Client: The target is a Roadblock/LAMTOR2 domain-containing protein from Prostigmata.

Target sequence: MNKFPPTMSLSEELRRDLNHLINTTEGLQAILITDRDGIPIIKATTDRPPELSLKPNFLLSTGIACEQASKLGSGRCKTITCLYDTFQIIHFNHQPIMITLIASEEANTGFLLSLESQFDPILSPLKKIVHVK

Starting nanobody sequence: QVQLVESGGGLVQAGGSLRLSCAASGSVSDLHFMGWYRQAPGKQREVVATSVIGFEEGYADSVKGRFTISRDNDKNTVDLQMNNLKPEDTADYYCRALEFVSSYGLENYWGQGTQVTVSS

A model of the two together, with the target as the first chain:
Amino acid sequence: MNKFPPTMSLSEELRRDLNHLINTTEGLQAILITDRDGIPIIKATTDRPPELSLKPNFLLSTGIACEQASKLGSGRCKTITCLYDTFQIIHFNHQPIMITLIASEEANTGFLLSLESQFDPILSPLKKIVHVK
Amino acid sequence: QVQLVESGGGLVQAGGSLRLSCAASGSVSDLHFMGWYRQAPGKQREVVATSVIGFEEGYADSVKGRFTISRDNDKNTVDLQMNNLKPEDTADYYCRALEFVSSYGLENYWGQGTQVTVSS
Repeated sequence: MNKFPPTMSLSEELRRDLNHLINTTEGLQAILITDRDGIPIIKATTDRPPELSLKPNFLLSTGIACEQASKLGSGRCKTITCLYDTFQIIHFNHQPIMITLIASEEANTGFLLSLESQFDPILSPLKKIVHVK
Repeated sequence: QVQLVESGGGLVQAGGSLRLSCAASGSVSDLHFMGWYRQAPGKQREVVATSVIGFEEGYADSVKGRFTISRDNDKNTVDLQMNNLKPEDTADYYCRALEFVSSYGLENYWGQGTQVTVSS
């Protein structure tokens, strides 16, 4: 069954691309794309969505995490990786959008990090639209 | 193509209630997100409440338990019920919407804003 809500008007192509990444990456459970305020633009999950992918407070906090990490005096934080007991989270900061991966604790973190380039084709269209002046 | 019209702002005593409403009109195809932001004098604009198709409603910590967002997808309206208002809720309140218009196309719309003033 589709992971996207029936009322989304995203093309089948975008949904297919994200589902392909989930289906071909062992341990990857969700891909979340949000704007800088944490407003979800798109979500792709396995058939059993991780609970975090449904929580608005988690999504609102993703931008805060990267913003705080960027205050450490070394410039803009590009990537945050959080390793927990039963899962891991990777945030790719591509202001004004954020890409979040949720994966099992057993997933290969290095391979997950390498997925960042797979989002290049969709980044430019999304940045143009969610730009806030 | 989409126009957002806000209403319901005004002056209210602390502890009081207000209901803000935002209606989307025009060539509306698919509103993914509708929600409320606010900006107090001298402060950054902040998210107050969010309604996203397929997600639970979200609230800023400062309003959780006092404010309730509700959305009518048939009418393309979003309301914000604000209860137990405090002086720190004084701000311009803005409606925002995101509409899917193509494969990777998302249009961003803002309302004109409505002023809420909470007197002590």

Consultant: All structures and binding outcomes here come from computational predictions, not measurements.

Client: Numbering sequentially along each chain, take the binder's histidine 32 to tyrosine. This CDR1 histidine hydrogen-bonds to the backbone of target Pro40 and Ile41 and rests against Ile41. Does the variant bind less well than the parent sequence?

Consultant: Yes, it is predicted to bind far less well. No reliable binding pose emerges. The larger ring probably cannot fit against the target backbone while preserving those hydrogen bonds.

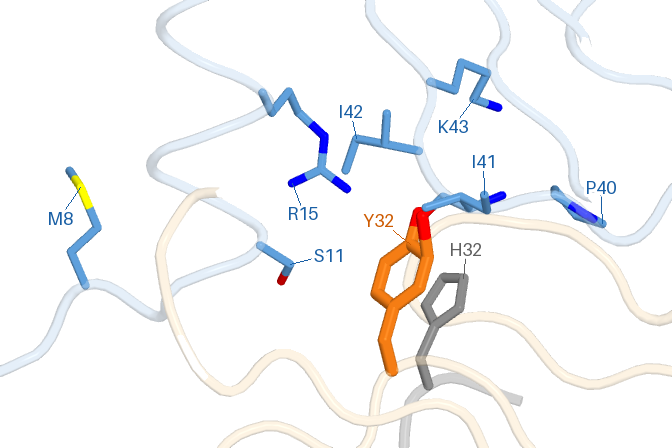
Histidine 32 to tyrosine near target Pro40 and Ile41, with the old side chain gray, the new one orange and target residues blue. These views use one predicted model apiece and draw its polar contacts as dashes; some don't hold up in repeat predictions, and the text doesn't count them.

Client: In CDR3, Ser103 grazes target Leu10. Would serine 103 to glutamine be a gain or a loss?

Consultant: Neither, in the prediction. Glutamine reaches target Glu13 with a hydrogen bond, but that may merely replace bonds to water. Ser103 stays.

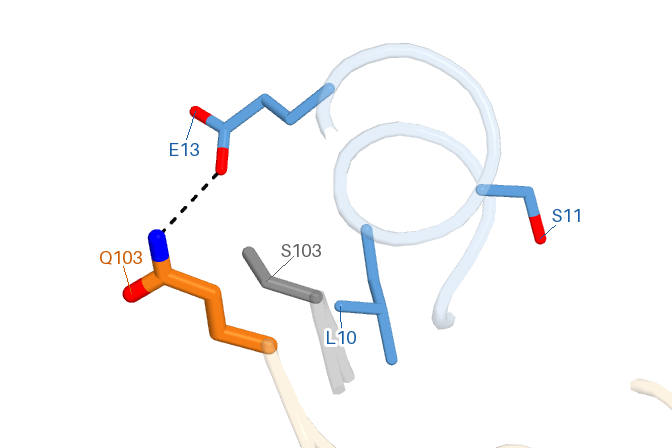
Serine 103 to glutamine, with target Leu10, Ser11 and Glu13.

Client: Give me a call on glutamate 56 to valine, glutamate 57 to valine and tyrosine 104 to aspartate together. In CDR2, Glu56 lies against target Pro56 and Glu57 brushes it, while Tyr104 skims target Glu13, Pro125 and Ile129. Keep, cut or indifferent?

Consultant: Cut; predicted binding worsens sharply, with no dependable pose. Aspartate near target Glu13 could be repelled, but the three mutations cannot be judged separately.

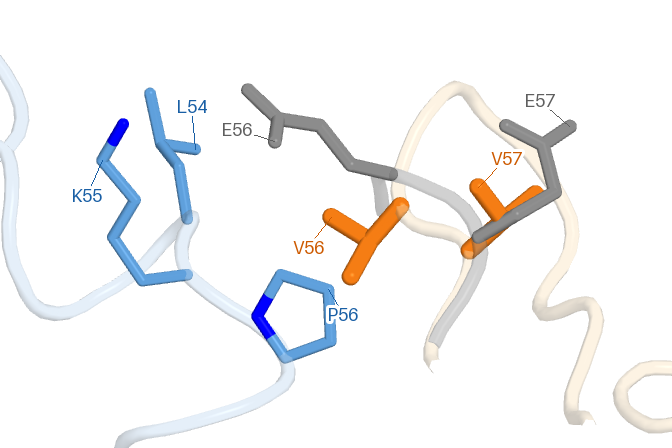
Glutamate 56 to valine and glutamate 57 to valine, overlaid on the parent's pose near target Leu54, Lys55 and Pro56.

Client: Leu106 in CDR3 sits against target Ile41 and Ile129. True or false: leucine 106 to tryptophan would favor binding.

Consultant: False; it is expected to disfavor binding. The model cannot place this variant convincingly, perhaps because the rigid double ring is too bulky for the space between those isoleucines.

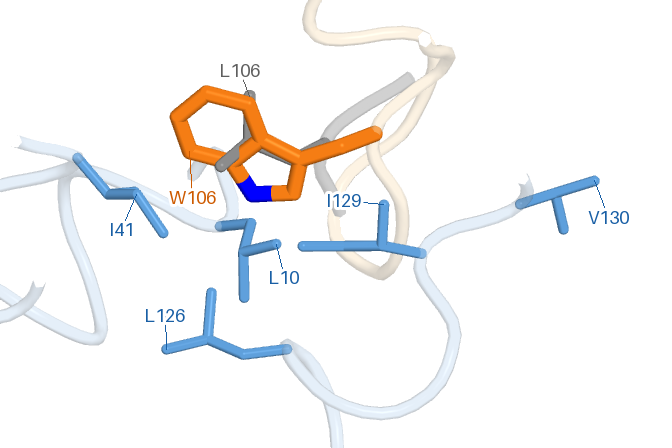
Leucine 106 to tryptophan among target Ile41, Leu126, Ile129 and Val130.

Client: Ile53 in CDR2 has no consistent target contact. With isoleucine 53 to methionine, does the binder hold on less or more avidly?

Consultant: About equally avidly, as modelled. Methionine finds no lasting contact either, so the swap seems to matter little. The parent sequence stands.

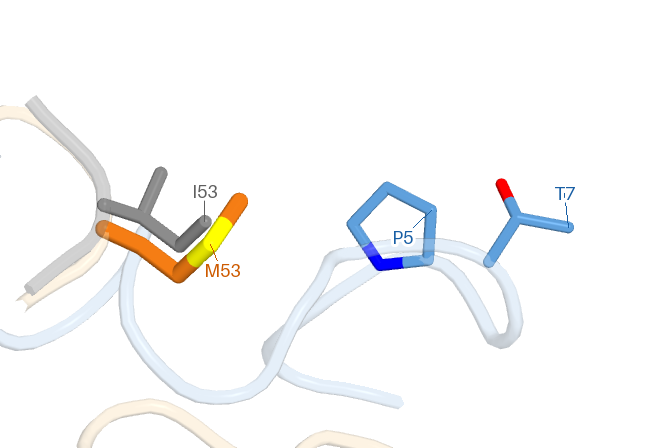
Isoleucine 53 to methionine, with target Pro5 and Thr7.

Client: I only have budget for variants that improve binding. Asp30 in CDR1 makes no regular contact with the target. Does aspartate 30 to isoleucine qualify?

Consultant: It qualifies; predicted binding goes up, and Ile30 enters the parent sequence. The contacts do not explain why. Isoleucine also stays clear of the target, binder His32 loses its hold on target Ile41, and binder Gly54 loses a backbone hydrogen bond to target Lys43.

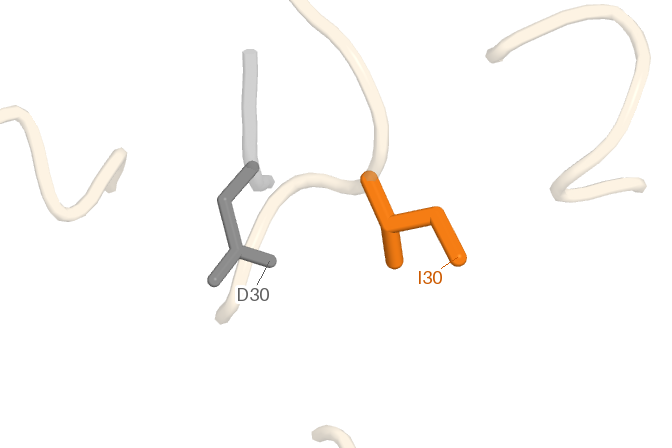
Aspartate 30 to isoleucine, with no target residue close enough to draw.

Client: Phe100 in CDR3 now only grazes target Ile41. Does the phenylalanine 100 to valine variant bind less well than the parent sequence?

Consultant: No, about as well, by prediction. The pose shifts, with valine meeting target Leu10, binder Tyr104 meeting target Leu14, and binder His32 regaining its hydrogen bond and packing at target Ile41. The rearrangement may compensate for the missing ring. Phe100 stays.

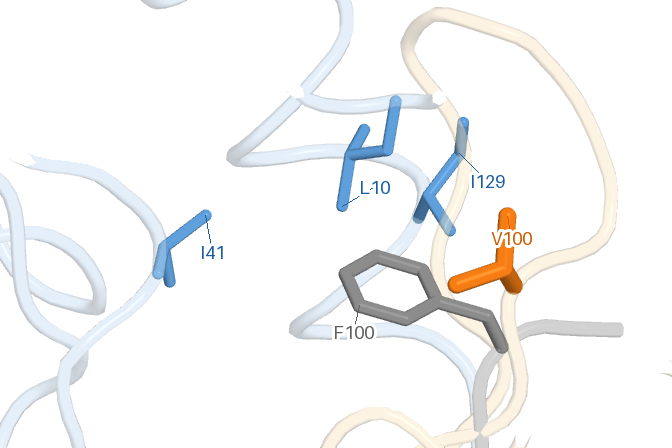
Phenylalanine 100 to valine, with target Leu10, Ile41 and Ile129.

Client: Would phenylalanine 55 to histidine, phenylalanine 100 to aspartate and serine 102 to arginine together be a gain or a loss? Phe55 in CDR2 leans on target Pro40 and Lys43, while Phe100 and Ser102 lightly touch target Ile41 and Thr7, respectively.

Consultant: A large predicted loss. His55 keeps the same partners, and neither Asp100 nor Arg102 holds a contact. Putting polar or charged groups where hydrophobic rings were may be costly, though no single mutation can be blamed.

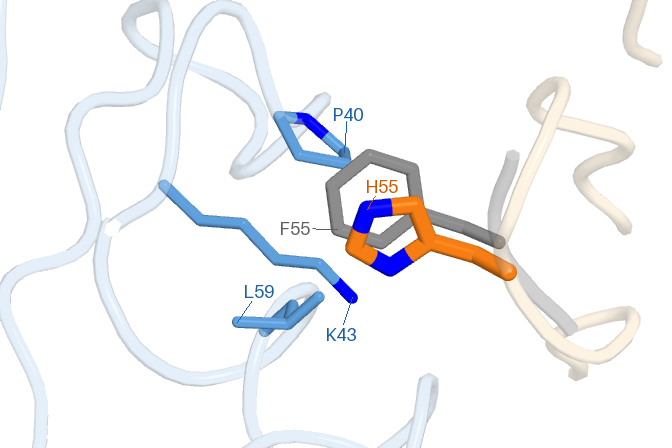
Phenylalanine 55 to histidine beside target Pro40, Lys43 and Leu59.

Client: Thr50 in CDR2 rests on target Ile39. What is your call on threonine 50 to glycine: keep, cut or indifferent?

Consultant: Cut; computed binding is much worse, and no credible pose is found. Glycine removes the side chain covering target Ile39 and may also loosen the binder's strand.

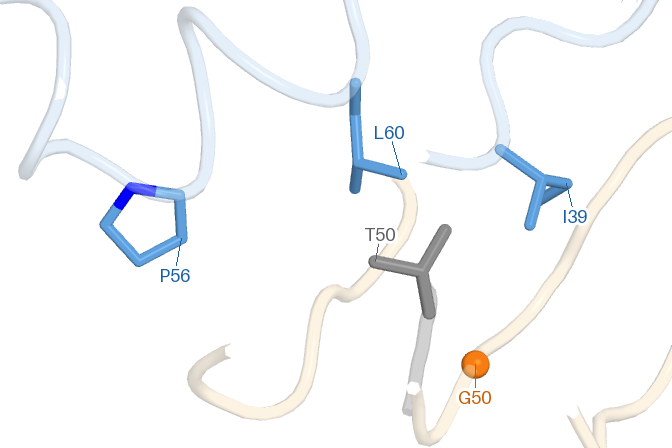
Threonine 50 to glycine, with target Ile39, Pro56 and Leu60.

Client: Now combine threonine 50 to tryptophan, serine 103 to glutamate and tyrosine 104 to phenylalanine. Thr50 contacts target Ile39. Ser103 has a backbone hydrogen bond to target Thr7 and lies against Thr7 and Leu10, while Tyr104 brushes target Leu10 and Ile129. True or false: this would favor binding.

Consultant: False; it is predicted to disfavor binding strongly, leaving the pose uncertain. If position 50 needs a modest side chain, tryptophan could overfill what glycine leaves empty, but the other mutations may contribute.

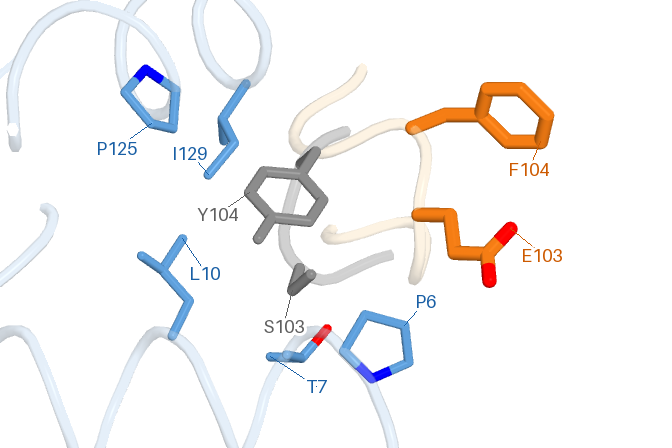
Serine 103 to glutamate and tyrosine 104 to phenylalanine, overlaid on the parent's pose near target Thr7, Leu10 and Ile129.

Client: In this parent sequence, Leu106 packs against target Ile41. Does the leucine 106 to phenylalanine variant bind less or more avidly?

Consultant: Less avidly, the prediction says. The ring reaches target Ile41, Leu126 and Val130, while binder His32 picks up target Ile41 and binder Asn108 picks up target His131. More contact need not mean a better fit: as with tryptophan, an aromatic ring may suit this spot less than branched leucine.

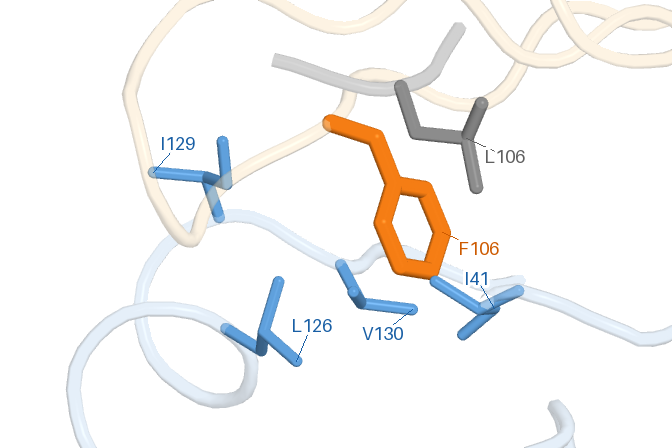
Leucine 106 to phenylalanine among target Ile41, Leu126, Ile129 and Val130.

Client: Phe100 still has only a glancing contact with target Ile41. Does phenylalanine 100 to tryptophan earn a place in my budget for improvements?

Consultant: It does; modelled binding goes up, and Trp100 joins Ile30 in the parent sequence. Tryptophan settles against target Ile41, as does binder His32. The larger ring probably spans a gap to this hydrophobic surface that neither phenylalanine nor valine fills.

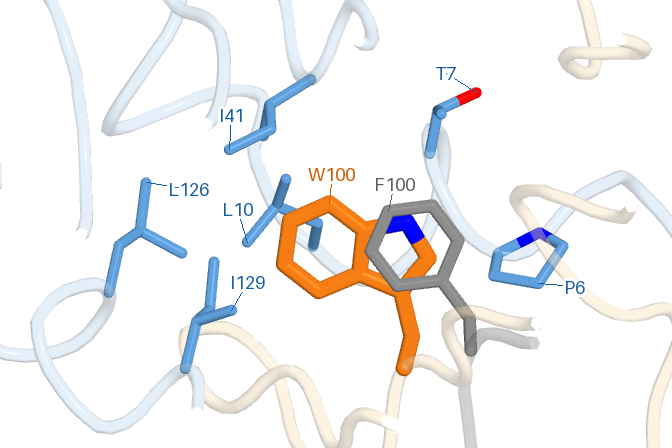
Phenylalanine 100 to tryptophan, with target Leu10, Ile41, Leu126 and Ile129.

Client: Ser102 now has no stable target contact. Does the serine 102 to glycine variant bind less well than the parent sequence?

Consultant: No, it is expected to bind about as well. Glycine skims target Leu10, and binder His32 regains a hydrogen bond to the backbone of target Ile41. The serine side chain seems to contribute little, but the parent sequence keeps it.

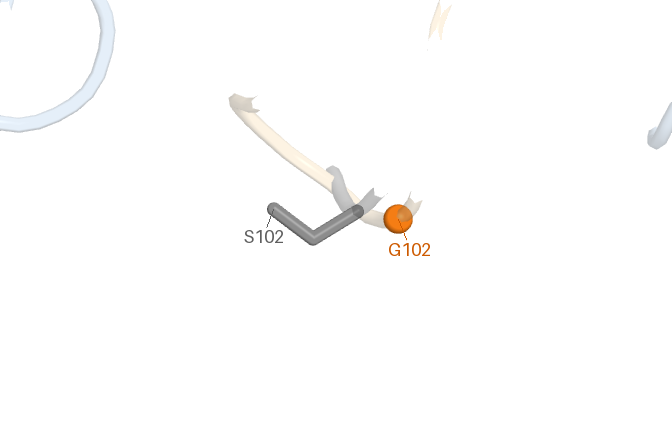
Serine 102 to glycine, with no target residue within drawing range.

Client: Gly105 in CDR3 also lacks a lasting contact. Would glycine 105 to leucine be a gain or a loss?

Consultant: Neither one, as computed. Leucine only brushes target Ile129, probably burying too little surface to matter. Gly105 stays.

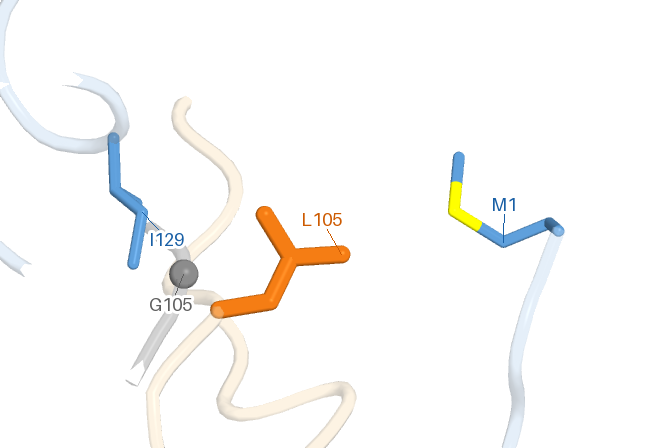
Glycine 105 to leucine, with target Met1 and Ile129.

Client: Arg96, at the base of CDR3, forms salt bridges with target Asp35 and Asp37. Keep, cut or indifferent on arginine 96 to glycine?

Consultant: Cut; predicted binding falls steeply, and the binder has no well-defined pose. Those aspartates lose their positive partner, which is likely an anchor for the interface. Glycine may also make the loop's base too flexible.

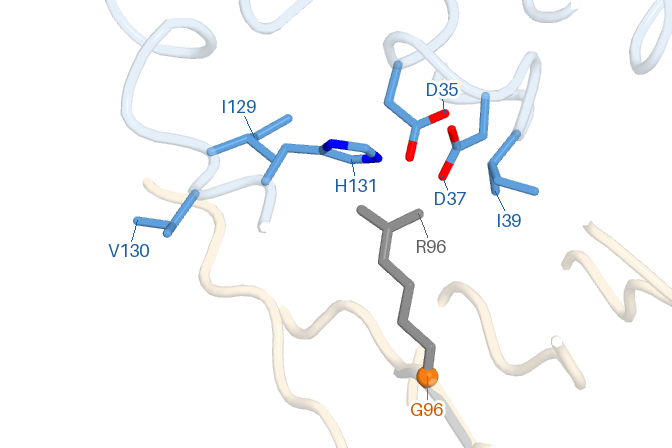
Arginine 96 to glycine, overlaid on the parent's pose near target Asp35 and Asp37.

Client: Leu106 currently nestles against target Ile41 and Ile129. True or false: leucine 106 to tyrosine would favor binding.

Consultant: False; predicted binding is far weaker. Tyrosine contacts target Ile41 and Val130 but loses Ile129. Binder His32 gains a hydrogen bond to the backbone of target Ile41, and binder Val47 meets target Ile39. Every aromatic tried here fares worse than leucine, suggesting a shape mismatch, and the hydroxyl may add a cost in hydrophobic surroundings.

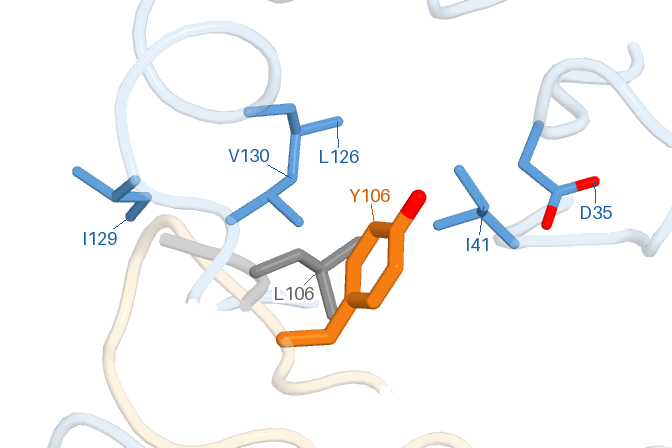
Leucine 106 to tyrosine, with target Asp35, Ile41, Ile129 and Val130.

Client: Consider isoleucine 30 to aspartate, histidine 32 to asparagine and valine 52 to threonine. Ile30 has no steady partner, His32 hydrogen-bonds to the backbone of target Pro40 and touches target Ile41, and Val52 in CDR2 rests on target Pro40. Does this variant bind less or more avidly?

Consultant: More avidly, by prediction, so all three enter the parent sequence. The pose shifts. The restored Asp30 lies against target Ser9 and hydrogen-bonds to it and to the backbone of target Leu10. Asn32 bonds to the backbone of target Ile41, while Thr52 bonds to that of Pro40 and packs against both. Binder Tyr37 and Val47 gain target Ile39, and binder Phe55 gains Ile41.

Small polar side chains plausibly suit this exposed backbone, though credit belongs to the combination. Aspartate's return also suggests that the preference at position 30 depends on its neighbors and the pose.

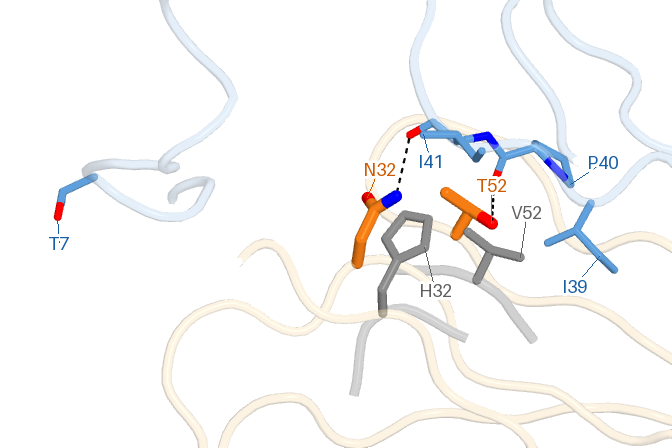
Valine 52 to threonine and histidine 32 to asparagine beside target Ile39, Pro40 and Ile41.

Client: Glu107 in CDR3 makes no persistent target contact. If I pay only for better binding, does glutamate 107 to alanine qualify?

Consultant: It doesn't; predicted binding is essentially flat. Alanine just grazes target Val130, so this position probably lies at the interface's margin. Glu107 stays.

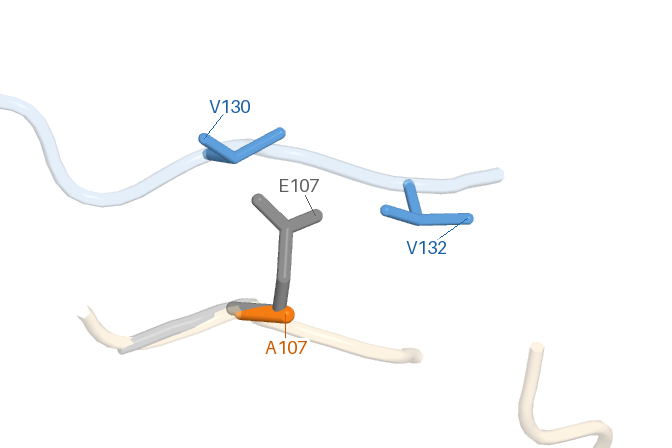
Glutamate 107 to alanine near target Val130 and Val132.

Client: Which design comes out best overall?

Consultant: The one carrying histidine 32 to asparagine, valine 52 to threonine and phenylalanine 100 to tryptophan, with position 30 back at aspartate. It is predicted to bind far better than the start, with a confidently modelled interface.

Final sequence: QVQLVESGGGLVQAGGSLRLSCAASGSVSDLNFMGWYRQAPGKQREVVATSTIGFEEGYADSVKGRFTISRDNDKNTVDLQMNNLKPEDTADYYCRALEWVSSYGLENYWGQGTQVTVSS

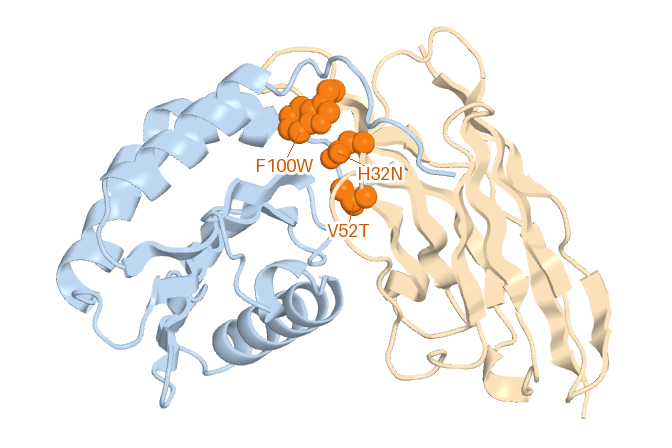
The final complex, with the target pale blue, the binder pale orange and side chains that differ from the start as orange spheres.

Client: What does this target want from a binder?

Consultant: The predictions favor arginine at binder position 96, facing target Asp35 and Asp37, with framework Tyr37 also hydrogen-bonding to Asp37. Along target Ile39 to Lys43, they favor compact polar residues, Asn32 and Thr52, that bond to the backbone, supported by packing from binder Phe33, Val47 and Phe55. Binder Thr50 is worth keeping, and Asp30 suits target Ser9 and Leu10 in the final pose.

In CDR3, they favor a large hydrophobic ring at position 100, where tryptophan ultimately contacts target Leu10, Leu14, Ile41, Ile42 and Leu126. Position 106 suits leucine, against target Ile41, Leu126 and Ile129. Binder Tyr104 ends up covering target Leu14, Ile122 and Pro125 and hydrogen-bonding to Asp17.

The single mutations tried at binder positions 53, 102, 103, 105 and 107 make little predicted difference. The predictions argue against aromatics at 106, tyrosine at 32 and glycine at 50 or 96.